# Shaping a minibinder against a Streptomyces DUF4404 protein

The target is a DUF4404 domain-containing protein from Streptomyces, or possibly one domain of it.

Target sequence: MPNRPAGDHLEGLRARVAAGGEHGLTPAEHEELQRLLDRAGRDGARDDPGLAESLEEAALRFEARHPSVSAALRTVGVNLANLGI

Starting minibinder: SILERQIKGIVEEAKAQGSGSPRHFALMLNLRRMKVAVKLINETDSVDDKVAYLNKFKQSLKDFKKLKEEKLAKKLDKILKELEKIVKKAQQ

Folding the sequences together gives this model.
């Protein structure tokens, strides 16, 4: 189903960040994820320049230690992207 | 950096081909992943992280090549060769 709202994926990411204490998120990692979540949750997030790229950056940085967080970040980024096709 | 500018140019060239198709969407996603990998290779001081990001660039390029955009793939191969030099130098 390609038309899931970005909000469903964002809620999933919030839950993973809240549970991320099991996986040892550093305070800096937690703050970065909180800022991305807040930014992605705003009205007009689809028009936020660079947000999808910032989510992909974070996904790449988190992949080794936090693969579930990384996957969620990519999903949010894909679902927010209006790629201007 | 020069490589970041080069990949930005490839992204813009691919956008100009826009068709709204699932194939074009996949092209743009793989280009975004490669662009991000180039940026992170340049920014990190960690050699291990440079190697990991280089491997992600390679994975995205392999997926990009399945989409049969040969002219852009040749340009991306040149970027890969330069990234490999950068990462090898960092390993010394």

Every structure and every statement about binding here comes from computation, not from experiment.

## 1. Phe25Arg

Binder Phe25, on helix 2, rests against the target's Val78 and Leu83. With arginine in its place, predicted affinity is about the same, and the starting design remains the parent sequence. Arg25 finds no lasting partner, which suggests that the ring's hydrophobic contacts contribute little here.

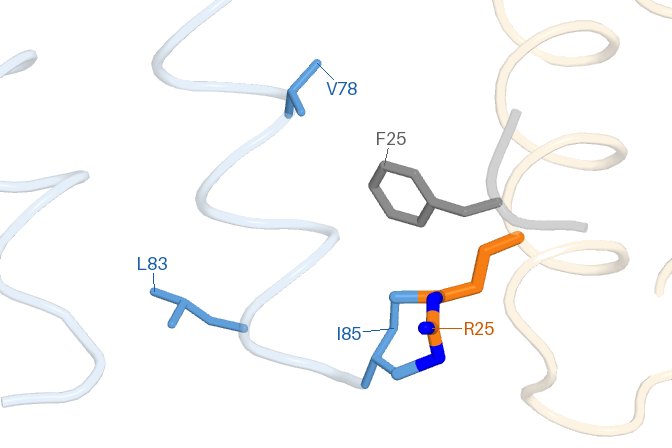
Phe25Arg beside target Val78, Leu83 and Ile85, with the old side chain in gray, the new one in orange and target residues in blue. The close-ups each come from a single predicted structure, whose polar contacts are dashed; only those that persist from model to model count as bonds in the text.

## 2. Lys56Met

On binder helix 3, Lys56 lies against target Leu60 and forms a salt bridge with target Glu63. The methionine variant ranks lower and is set aside. Met56 touches both residues but cannot form the bridge, so it may keep the drawbacks of a long side chain without the compensating charge pair.

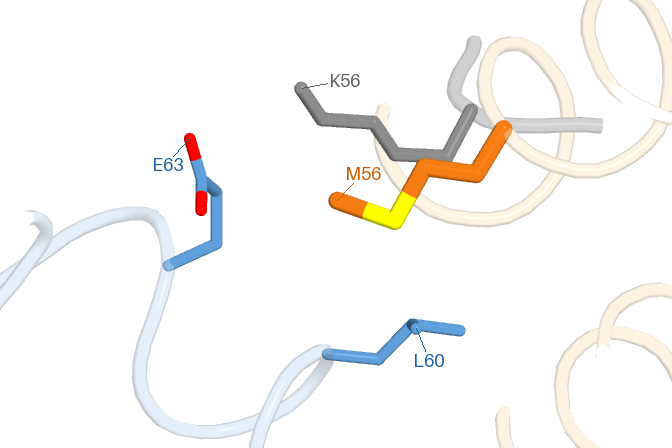
Lys56Met with target Leu60 and Glu63.

## 3. Gly18Ala + Arg32Lys + Arg33Ile

Binder Gly18 is a loop residue with no regular target contact. On helix 2, Arg32 touches target Ala52 and Glu56, while Arg33 pairs with that glutamate and sits near the like-charged target Arg74.

The result is a predicted loss. Lys32 and Ile33 touch only Glu56, and Ala18 stays out of contact. Binder Met28 and Val36 gain hydrophobic contacts, but binder Lys56 now approaches Arg74. The missing salt bridge is a plausible cause, though the three replacements cannot be separated.

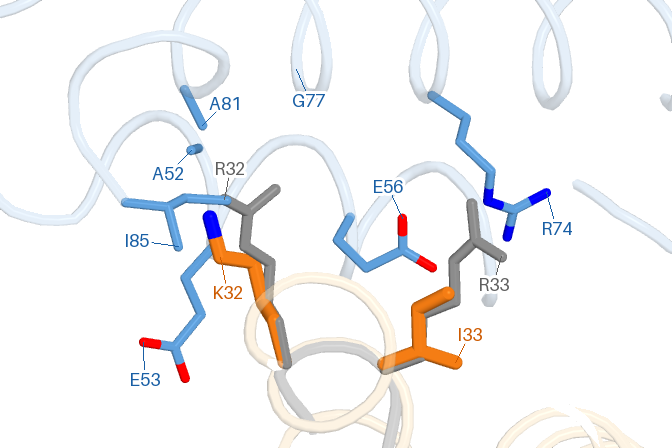
Arg32Lys and Arg33Ile near target Ala52, Glu53, Glu56 and Arg74.

## 4. Met28Tyr

Met28, on binder helix 2, only grazes target Leu83. Tyrosine leaves predicted affinity essentially unchanged and is not adopted. Its ring reaches target Ile85, while contact with target Glu53 passes from binder Val36 to Arg32. The position seems to tolerate bulk without rewarding it.

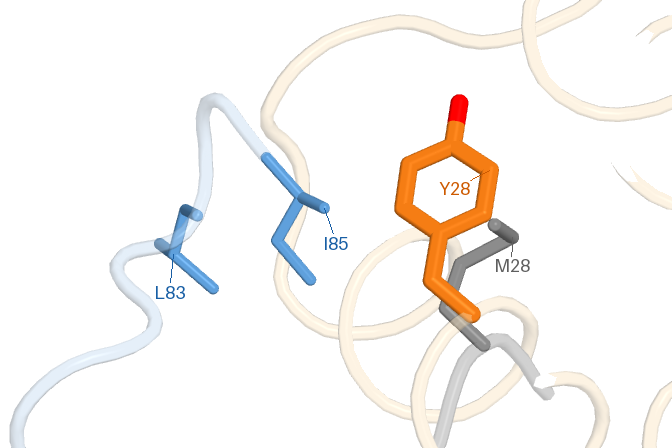
Met28Tyr beside target Leu83 and Ile85.

## 5. Arg32Glu + Val36His + Tyr53Phe

Binder Arg32 meets target Ala52 and Glu56, and binder Val36 nestles among target Glu53, Glu56 and Glu57. Tyr53, on binder helix 3, touches target Leu60.

By the model, this variant is far less likely to bind, and no reliable complex emerges. Glu32 would bring negative charge to an acidic surface and His36 might crowd it, but neither effect is separable from the loss of the tyrosine hydroxyl.

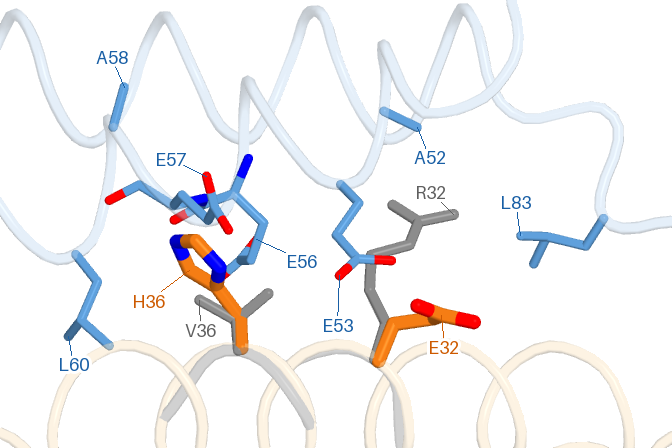
Val36His and Arg32Glu laid onto the parent's pose, near target Ala52, Glu53, Glu56 and Glu57.

## 6. Lys56Ser

Serine replaces the binder lysine that touches target Leu60 and pairs with Glu63. Predicted affinity increases, and this variant becomes the parent sequence.

Ser56 merely brushes Leu60, and binder Arg32 gains contact with target Glu53. The Glu63 bridge is therefore dispensable in the model. Since methionine also removes the charge yet ranks lower, the likely advantage is small size, which may let the helices settle together more comfortably.

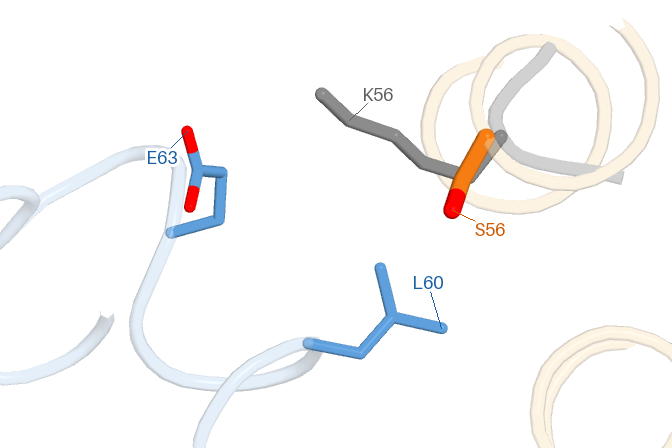
Lys56Ser with target Leu60 and Glu63.

## 7. Glu4Gln + Asp49Glu + Glu82Asp

These binder residues lie on helices 1, 3 and 4, and none maintains contact with the target. The variant ranks level with the parent sequence, which is retained. The new side chains also stay clear of the target, as fits mild changes outside the interface.

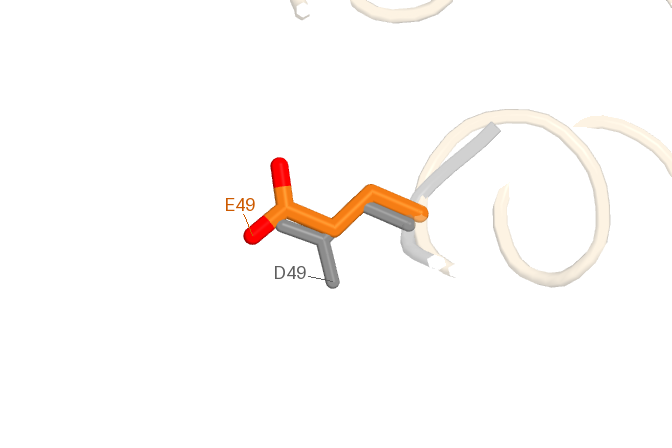
Asp49Glu, with no target residue close enough to be drawn.

## 8. Lys15Phe + Ala37Phe + Ser56Arg

Lys15, on binder helix 1, has no regular target partner, while binder Ala37 and Ser56 each lightly touch target Leu60. A large predicted loss follows, and the binder cannot be placed with confidence. Two large side chains beside Leu60 could obstruct the approach, and Arg56 might repel target Arg74, although Phe15 may also contribute.

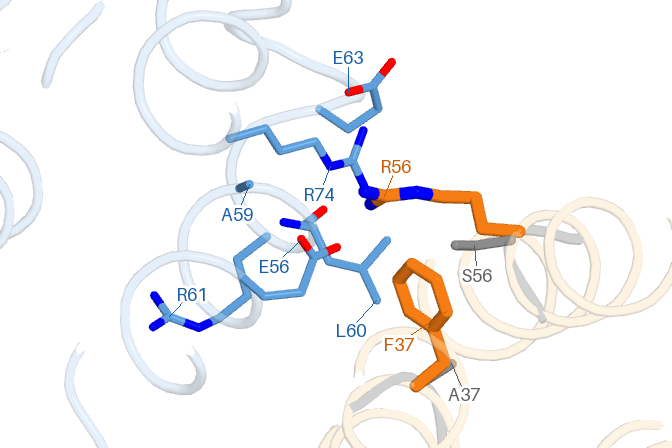
Ser56Arg and Ala37Phe laid onto the parent's pose, near target Leu60, Glu63 and Arg74.

## 9. Lys15Pro + Phe25Leu + Arg33Phe

In the parent sequence, Lys15 is out of contact, Phe25 skims target Val78 and Ala81, and Arg33 bridges to target Glu56 near Arg74. The variant ranks far lower, with no dependable binding geometry. Proline could disrupt binder helix 1, and Phe33 cannot pair with a glutamate, but the share of each replacement is unknown.

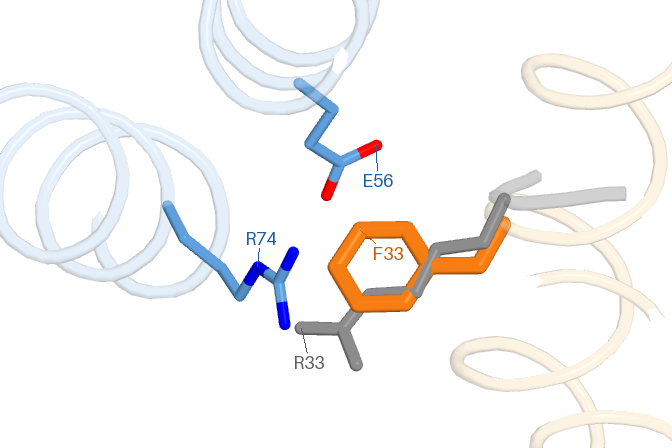
Arg33Phe near target Glu56 and Arg74.

## 10. Val36Phe

Binder Val36 now sits against target Glu56, Glu57 and Leu60. With phenylalanine, predicted affinity is much lower and the model settles on no convincing complex. This single replacement points to a tight space, where compact valine fits against the target helix and an aromatic ring probably does not.

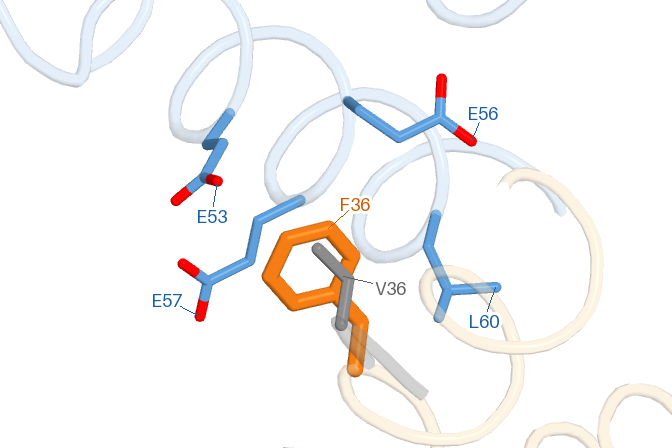
Val36Phe among target Glu53, Glu56, Glu57 and Leu60.

## 11. Phe25Arg + Arg32Glu + Tyr53Glu

Binder Phe25 lightly contacts target Val78 and Ala81, Arg32 lies against target Ala52 and Glu53, and binder Tyr53 covers target Leu60 and Arg61.

Predicted affinity decreases sharply, leaving the binder's position uncertain. Phe25Arg was neutral on its own, so suspicion falls on the two glutamates. They add negative charge opposite an acidic helix, and one also removes an aromatic contact with Leu60.

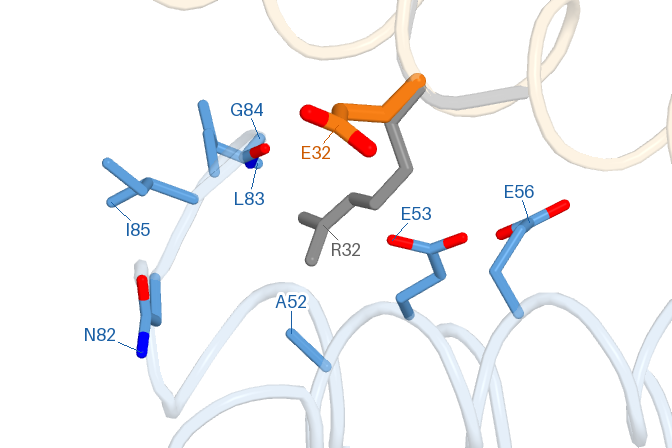
Arg32Glu laid onto the parent's pose, near target Ala52, Glu53 and Glu56.

## 12. Arg32Leu + Lys35Met + Tyr53Phe

Binder Arg32 touches target Ala52 and Glu53, and binder Lys35 forms a salt bridge with the same glutamate. The binder's Tyr53 rests on target Leu60 and Arg61.

The model rates this variant much less likely to bind and offers no trustworthy pose. Removing two positive charges at once may leave the acidic helix poorly matched. Tyr53Phe, shared with variant 5, is another possible cause.

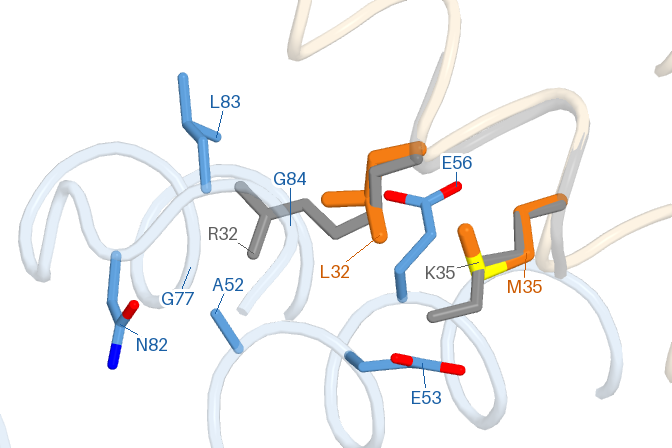
Arg32Leu and Lys35Met laid onto the parent's pose, near target Ala52, Glu53 and Glu56.

## 13. Ile10Val + Phe25Arg + Arg32Leu

Ile10, on binder helix 1, does not engage the target. Binder Phe25 grazes target Val78 and Ala81, and binder Arg32 touches target Ala52 and Glu53. Together the replacements give a predicted gain, and all three enter the parent sequence.

Val10 remains out of contact, but Arg25 now donates hydrogen bonds to the backbone of target Val78 and Leu80. Leu32 keeps the old contacts and adds target Ile85, which binder Val11 and Met28 also reach. Binder Lys39 gains a salt bridge to target Glu53 while easing away from Glu57, with which it still pairs.

A hydrophobic cluster around Ile85, flanked by backbone hydrogen bonds, plausibly explains the gain. Context appears to matter, since Arg25 was neutral in variant 1 and Leu32 was part of the heavy loss in variant 12.

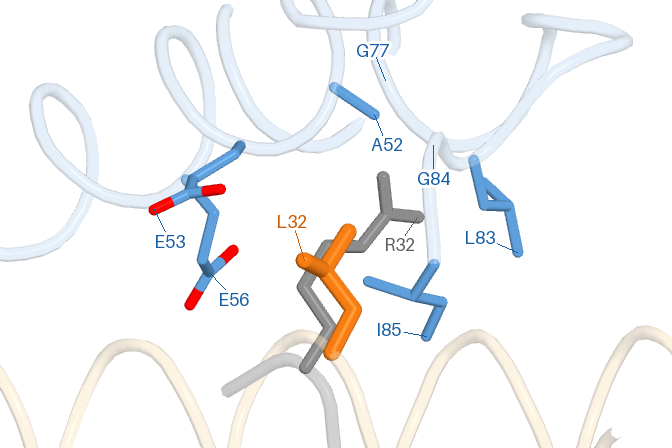
Arg32Leu near target Ala52, Glu53 and Ile85.

## 14. Arg25Ile

Binder Arg25 hydrogen-bonds to the backbone of target Val78 and Leu80. The isoleucine variant ranks far below the parent sequence.

Ile25 touches target Leu83, but its side chain cannot donate hydrogen bonds. Binder Ser56 also loses a hydrogen bond to target Arg74, although binder Lys39 regains close contact with target Glu57. In this parent, arginine appears to anchor the end of the target helix in a way that a hydrophobic contact cannot replace.

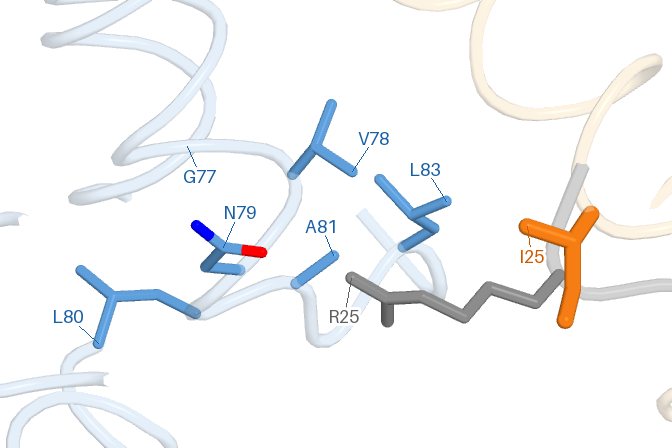
Arg25Ile beside target Val78, Leu80 and Leu83.

## 15. Leu29Tyr

Leu29, on binder helix 2, lies against target Leu83. Predicted affinity is lower with tyrosine, so leucine stays.

Tyr29 contacts target Val78 and Ala81 instead. Binder Val11 and Lys15 lose their hold on target Ile85, and Arg25 loses its bond to Val78. The larger ring probably displaces the target's tail, a cost that added contacts from binder Val36 and Lys39 to the target's glutamates do not repay.

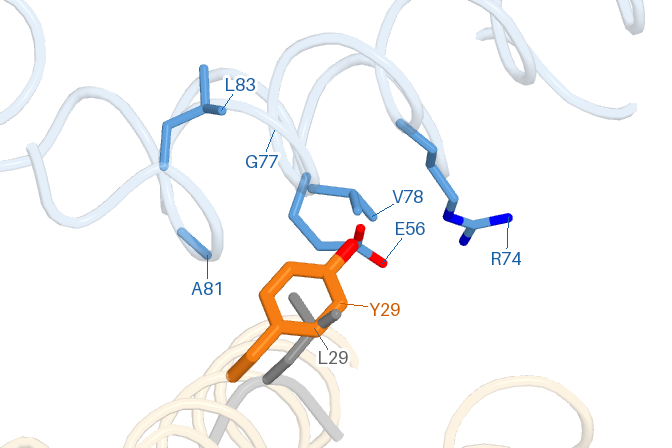
Leu29Tyr near target Val78, Ala81 and Leu83.

## 16. Leu32Lys + Ala37Ile + Lys39Arg

Binder Leu32 touches target Ala52, Glu53 and Ile85, Ala37 brushes target Leu60, and Lys39 bridges to target Glu53 and Glu57. The outcome is a large predicted loss, with no well-defined complex. Lys32 would put a charge into the Ile85 cluster and Ile37 could crowd Leu60, while Arg39 keeps its charge but changes shape. None is tested alone.

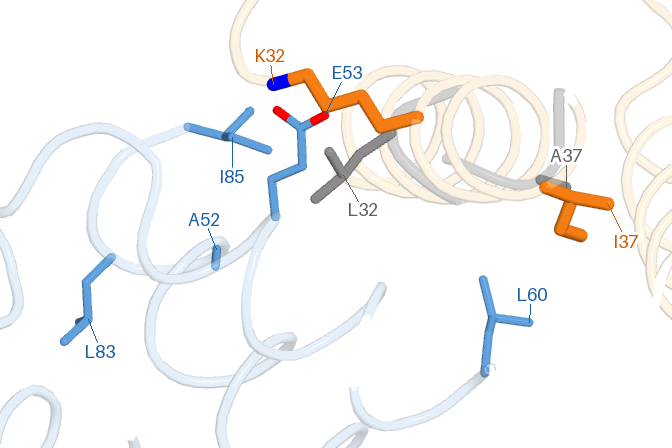
Leu32Lys and Ala37Ile near target Ala52, Glu53, Leu60 and Ile85.

## The resulting design

The best design is variant 13, carrying Ile10Val + Phe25Arg + Arg32Leu + Lys56Ser. Its predicted affinity is far higher than that of the starting design, and its interface is modelled with confidence.

Final sequence: SILERQIKGVVEEAKAQGSGSPRHRALMLNLLRMKVAVKLINETDSVDDKVAYLNSFKQSLKDFKKLKEEKLAKKLDKILKELEKIVKKAQQ

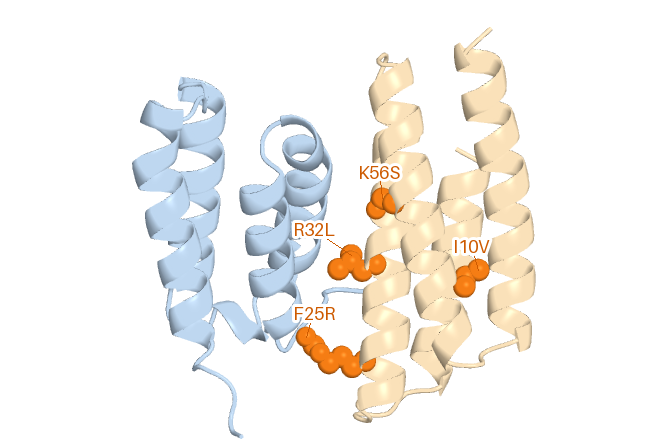
The whole final complex, with the target in pale blue, the binder in pale orange and side chains that differ from the start as orange spheres.

## What the predictions favor

Binder helix 2 carries most of the interface. Against the target's acidic helix, the predictions favor positive side chains: Arg33 for target Glu56, Lys35 for Glu53, and Lys39 for Glu53 and Glu57. These are changed only in combinations, so their individual worth is uncertain.

Near target Leu60, close fit seems to count most. The model prefers compact Val36 and small Ser56 on the binder, the latter hydrogen-bonding to target Arg74. Binder Leu40 and Tyr53 complete the cover over Leu60.

At the target's tail, the favored arrangement gathers binder Val11, Met28 and Leu32 around Ile85 and sets Leu29 against Leu83. Long hydrogen-bond donors secure the target backbone, with binder Arg25 at Val78 and Leu80 and Lys15 at Ile85.

Single replacements argue against isoleucine at binder position 25, tyrosine at 29, phenylalanine at 36 and methionine at 56. Combined replacements suggest, less firmly, avoiding acidic residues at 32 and 53, bulk at 37, and the removal of several positive charges that face the target's glutamates.